# A nanobody against Burkholderia cepacia complex acyl carrier protein

The surface of interest lies toward the C-terminal end of this acyl carrier protein, where a short strand, helical segments and loops present a mix of hydrophobic, polar and acidic groups.

Target: MNRKQIIFDVVRQVSSESTHTDTHVRIAPESLLYQDLGLDSLKMVEVFVELERKLGVTMDESLILDLTTFHDLLSAFGEN

Starting nanobody: QVQLVESGGGLVQPGGSLRLSCAASGFTISTGIMGWFRQDPGKEREFVAALSGKSSYRAYADSVKGRFTISRDNAKNTLYLQMNNPKPEDTAVYYCARDDGDTFNINSANYQYWGQGTQVTVSS

Structure prediction before any mutation:
Amino acid sequence: MNRKQIIFDVVRQVSSESTHTDTHVRIAPESLLYQDLGLDSLKMVEVFVELERKLGVTMDESLILDLTTFHDLLSAFGEN
Amino acid sequence: QVQLVESGGGLVQPGGSLRLSCAASGFTISTGIMGWFRQDPGKEREFVAALSGKSSYRAYADSVKGRFTISRDNAKNTLYLQMNNPKPEDTAVYYCARDDGDTFNINSANYQYWGQGTQVTVSS
């Protein structure tokens, strides 16, 4: 399975839960995780934990403080 | 000129320990991203561990978590990989690598500088 698609699907699922809408959230590399996708600190921890599980890595969760865009998240988890 | 020189490889018994060193020159190790990768012949390089310079964030492949520890000594400009309780599947050439960027990553394709590698062999 493509790492980028895994990351996209996890972010989409968590973002959709945060916005409480039936519409699909648009995700692009420039999308701001908090402002555009509704991923506050708690939601970002949920994203991080799920990605670590699916991708077989463990990362320092403090890294969340340095992630601003969807591109930053893709880079951190080794997008192919 | 950026250089990375690994040392400390060799033969180790299962359950023992080995410490790899990576002496860096041409940059300050407390900046950028430093990583350890490993490779068997004919296979792609596999991520082992990474350490960000500024914020000291760490990442490990789940296969080594709890057994290997990445660290650095800023005064010696040297990166370390402490390998505790090694297993035969840890046998590989280990590479030290550096990414000049500010964004933490574990993808070998994003690292610009590589050492020559040091062989670690875990006896069966």

All structures and binding outcomes here are computed, not measured. Numbering is sequential along each chain, without an antibody scheme, and residues belong to the binder unless marked as the target's. The starting nanobody, our first lead, has no reliably modelled position on the target.

Trial 1. At first look, S55R in CDR2 with N105T in CDR3 seems to help predicted binding. The binder now settles into a defined position. Positively charged R55 forms a salt bridge with acidic target D66, and T105 hydrogen-bonds to the backbone of target S75. Either could supply the anchor, and both are carried forward.

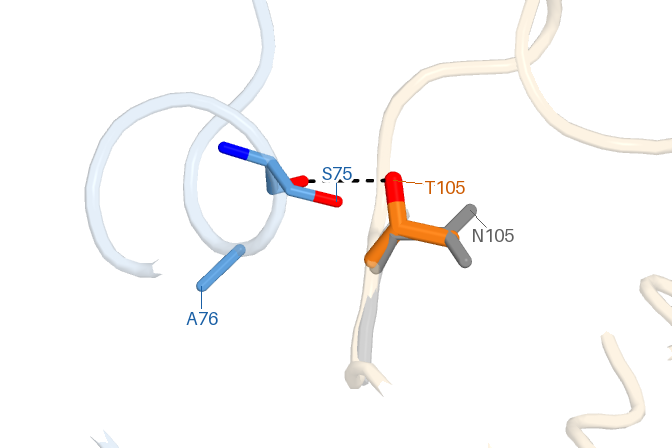
N105T beside target S75 and A76, with the old side chain gray, the new one orange and target residues blue. Each close-up shows one of several predicted models, with close polar atoms joined by dashes; a bond that most other predictions lack is treated as absent in the text.

Trial 2. The set T31D, Y57S and N107V is predicted to outperform the current lead by far. In CDR2, Y57 spreads across target D60, S62, L63 and D66, whereas the smaller S57 just hydrogen-bonds to target S62 and rests against target L63. In CDR3, V107 retains contact with target G78 and adds target F77, a suitable partner for a nonpolar side chain. Position 31 in CDR1 makes no lasting contact either way. All three replacements are kept.

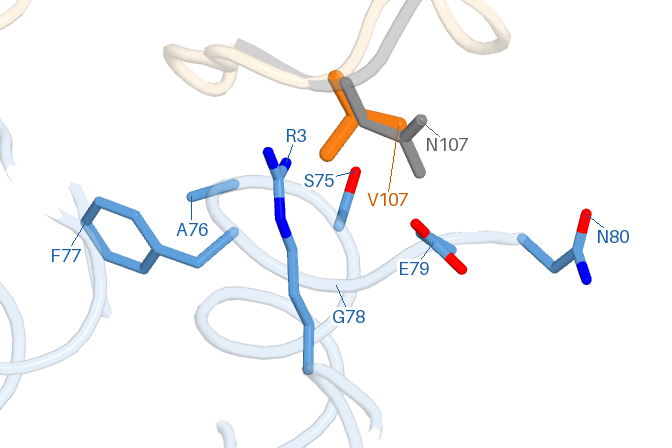
N107V with target R3 and S75 through N80.

Trial 3. Given F104V, I106M and V107N, the binder is expected to bind far worse. In the lead, F104 lies against target L63, while I106 and V107 meet target F77. The variant cannot be placed reliably, perhaps because this hydrophobic cluster is disrupted. The lead stands.

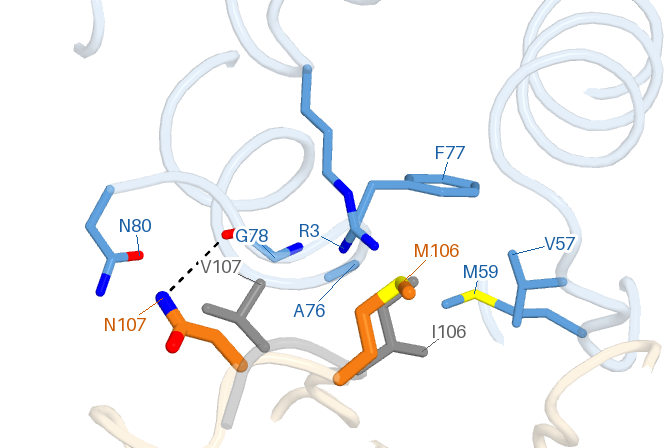
I106M and V107N near target V57, M59, F77 and G78.

Trial 4. Against the current lead, R55F, F104N and T105F lose heavily on predicted binding. They remove the charge facing target D66, the ring on target L63 and the hydroxyl by the backbone of target S75 and A76. No dependable binding arrangement remains, and the set is dropped.

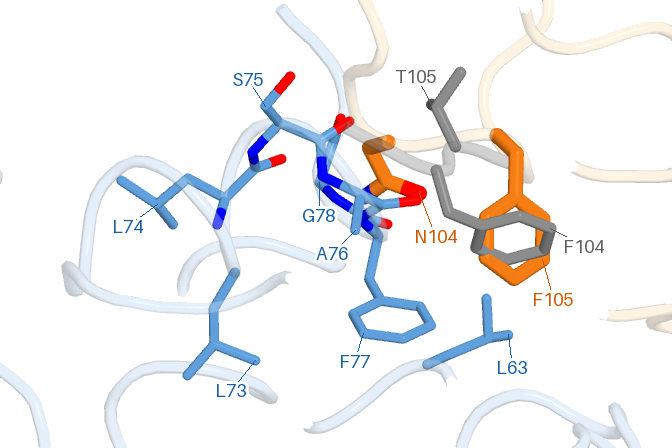
T105F and F104N overlaid on the earlier design's pose, near target L63, S75, A76 and F77.

Trial 5. R58K, F104D and I106T make predicted binding far weaker. R58 in CDR2 holds target D60 through its own backbone, which lysine could also do. Putting polar groups against target L63 and F77 is therefore the likelier reason that the modelled complex becomes uncertain. Nothing is kept.

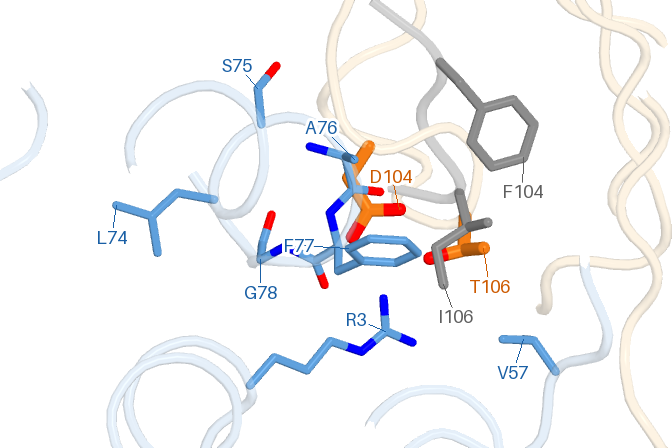
I106T and F104D overlaid on the earlier design's pose, near target V57, A76 and F77.

Trial 6. A quick assessment of F104L with I106Q predicts severe harm to binding. Again the binder finds no clear position. Leucine stays hydrophobic but may not fill the ring's place on target L63, while glutamine brings an amide to target F77. Either could be responsible, and the lead is unchanged.

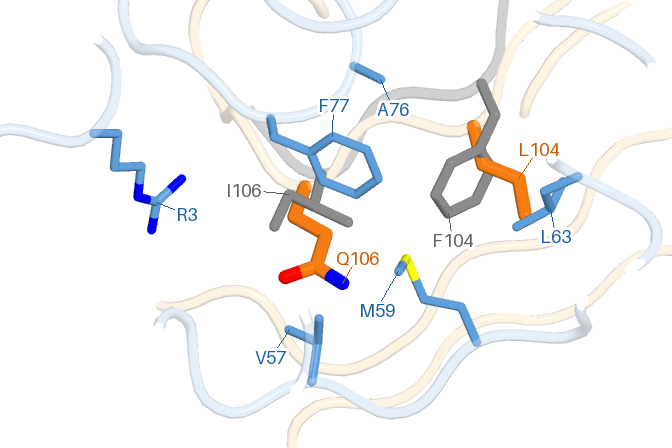
I106Q and F104L overlaid on the earlier design's pose, near target M59, L63 and F77.

Trial 7. The set I33T, D99A and A109S is predicted to outperform the current lead. Position 33 in CDR1 and positions 99 and 109 in CDR3 make no steady target contact before or after. Elsewhere, F104 gains target F77 and T103 leaves target D72. The loop may settle differently, but direct contacts do not explain the gain. This becomes the current lead.

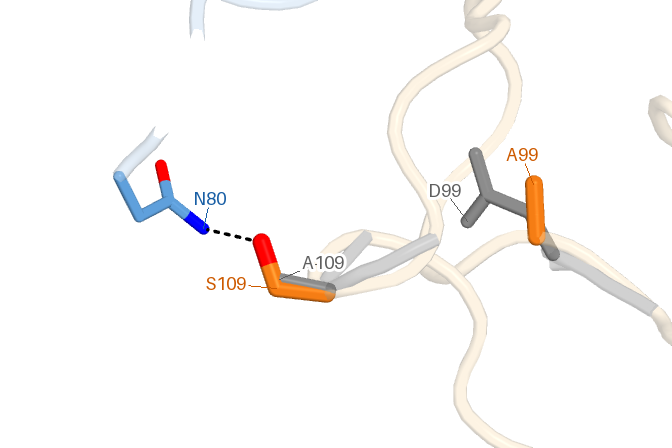
A109S and D99A with target N80.

Trial 8. With S109A and N110S, the binder is predicted to bind worse. N110 in CDR3 hydrogen-bonds to target N80 and the backbone of target S75; the shorter serine only grazes the latter. A109 brushes target N80, and F104 loses target F77. The missing hydrogen bonds plausibly contribute, and the pair is dropped.

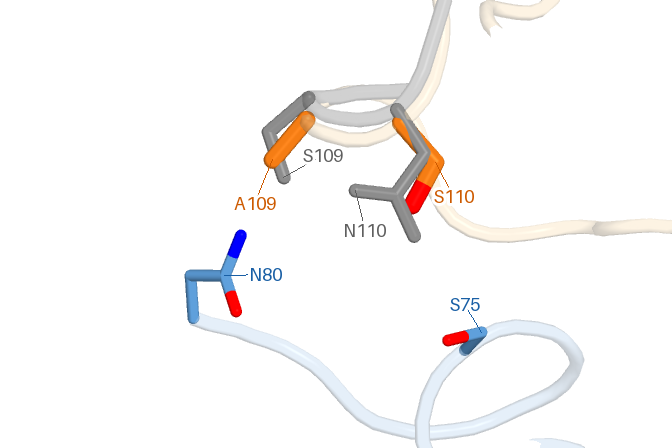
N110S and S109A with target S75 and N80.

Trial 9. Compared with the current lead, K54R, S57Y and D102G are expected to lose on binding. Y57 adds contact with target D60, but R55 loses target L65 and F104 loses target F77. Neither R54 nor G102 engages the target steadily. Tyrosine's bulk may displace other contacts. The lead stands.

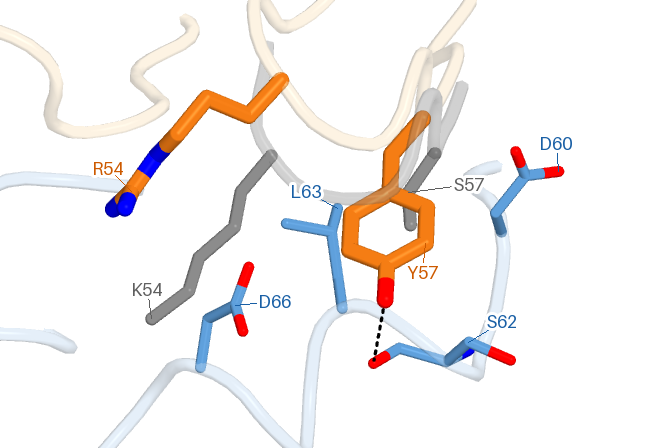
S57Y and K54R with target D60, S62, L63 and D66.

Trial 10. I29V with S56G leaves predicted binding about the same. Position 29 in CDR1 has no stable target partner, and position 56 in CDR2 only skims target D60 as either residue, so little changes at the interface. Neither replacement is adopted.

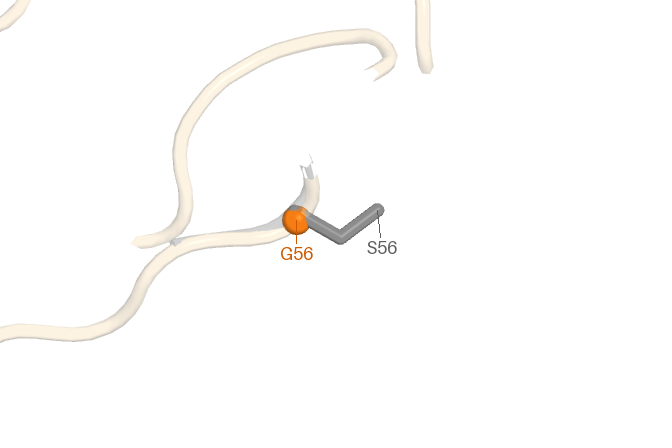
S56G, with no target residue close enough to draw.

Trial 11. On a first reading, R55G, S57Y and S108E seem to hurt predicted binding greatly. Glycine gives up the salt bridge to target D66 and the contact with target L65. Y57 hydrogen-bonds to target D66, apparently without compensating, and T105 loses target A76. Position 108 remains without a steady partner. The set is dropped.

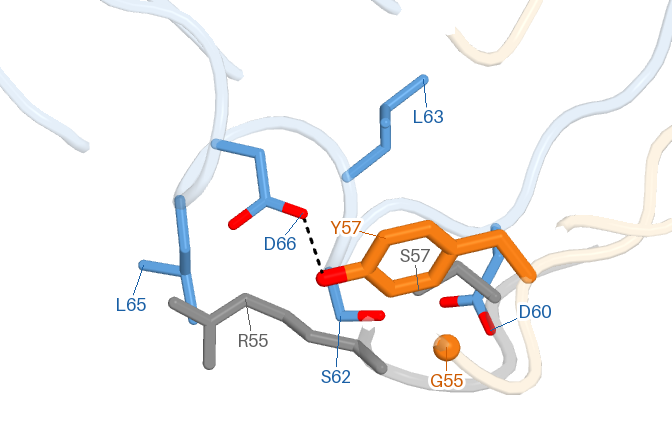
S57Y and R55G with target D60, S62, L63, L65 and D66.

Trial 12. The pair S52V and R58G is predicted to fall far below the current lead. V52 in CDR2 turns a glancing contact with target L63 into packing, but G58 loses the backbone hydrogen bonds to target D60. Glycine's flexibility may loosen that pairing, although valine could also be costly. Neither is kept.

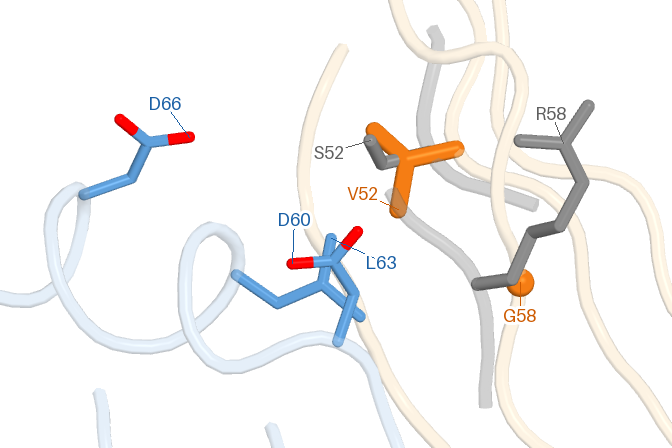
R58G and S52V with target D60, L63 and D66.

Trial 13. If the binder receives S52V, K54Y and S57Y, it is expected to bind far worse. V52 and Y57 both press on target L63, while Y54 finds no lasting partner. Position 57 loses its hydrogen bond to target S62, R55 leaves target L65, and T105 leaves target A76. Crowding is a plausible cause, and the lead stays.

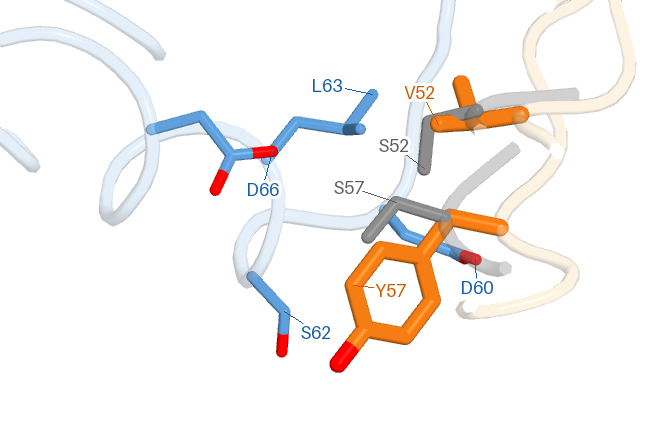
S57Y and S52V with target D60, S62, L63 and D66.

Trial 14. Against the current lead, R55N with R58H loses on computed binding. H58 preserves the backbone bonds to target D60 and adds a side-chain bond. N55, however, scarcely reaches target D66, and F104 loses target F77. This suggests that the cost lies mainly at position 55. The pair is dropped.

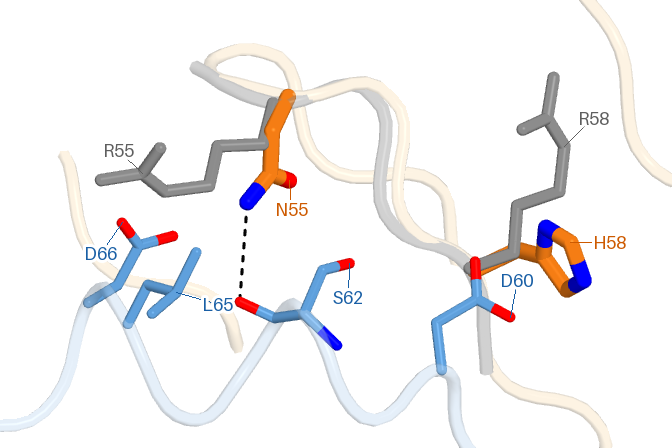
R58H and R55N with target D60, S62, L65 and D66.

Trial 15. R55S, V107T and S109G make no appreciable difference to predicted binding. S55 still touches target L65 and exchanges the salt bridge for a hydrogen bond to target D66, which S52 now also bonds. T107, shaped like valine, loses target F77 but hydrogen-bonds to the backbone of target G78. G109 merely grazes target N80. The new bonds may offset the losses, and the lead is retained.

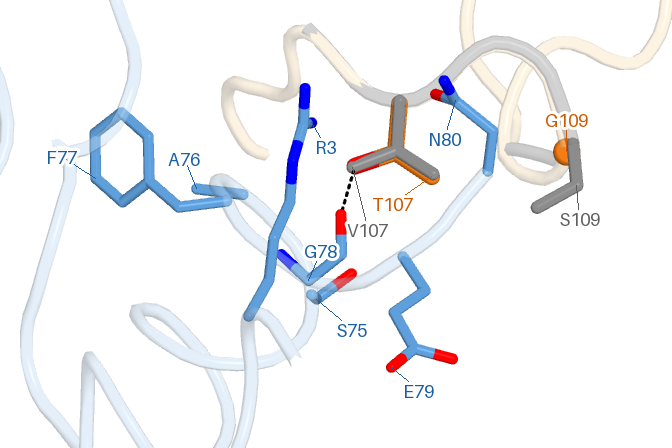
V107T and S109G with target R3 and S75 through N80.

Trial 16. A quick look at V107D, S109N and N110D predicts much poorer binding. D107 bonds to the backbone of target E79 but leaves target F77, D110 loses both of asparagine's hydrogen bonds, and N109 hardly meets target N80. Two carboxylates may be ill suited to backbone carbonyls and acidic target E79. The lead stands.

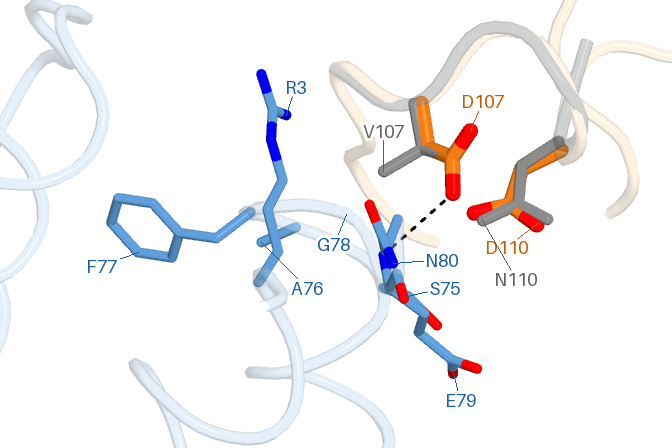
V107D and N110D with target R3 and S75 through N80.

The best design overall comes from trial 7 and is predicted to bind far better than the start. It carries T31D, I33T, S55R, Y57S, D99A, N105T, N107V and A109S.

Final nanobody: QVQLVESGGGLVQPGGSLRLSCAASGFTISDGTMGWFRQDPGKEREFVAALSGKRSSRAYADSVKGRFTISRDNAKNTLYLQMNNPKPEDTAVYYCARADGDTFTIVSSNYQYWGQGTQVTVSS

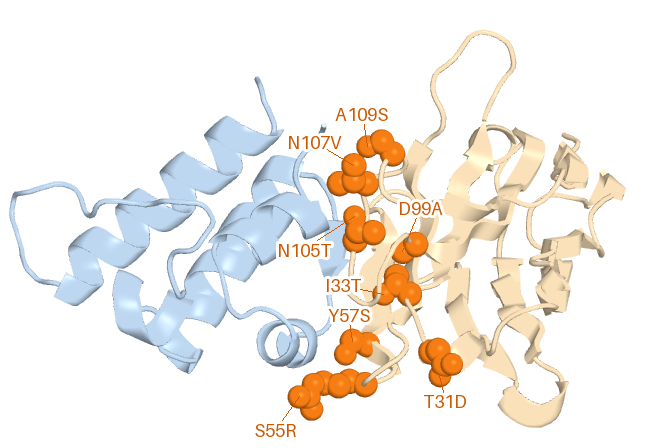
The whole final complex, with the target pale blue, the binder pale orange and side chains that differ from the start as orange spheres.

What does this target want from a binder? The predictions favor hydrophobic F104, I106 and V107 around target L63 and F77, flanked by hydrogen bonds from T105 and N110 to target S75, A76 and N80. Threonine appears tolerable at 107. In CDR2 they favor small serines at 52 and 57, and a side chain at 55 that bonds to target D66: arginine, or serine in suitable company. Backbone pairing from R58 and framework residues Y60 and D62 to target D60, T58 and G56 extends the modelled interface, though no trial varies the framework.

The predictions disfavor sets that replace F104 or I106, add bulk at 52 or 57, put glycine at 55 or 58, shorten N110, or place acids at 107 and 110. Because every trial combines replacements, each single-position preference remains an inference.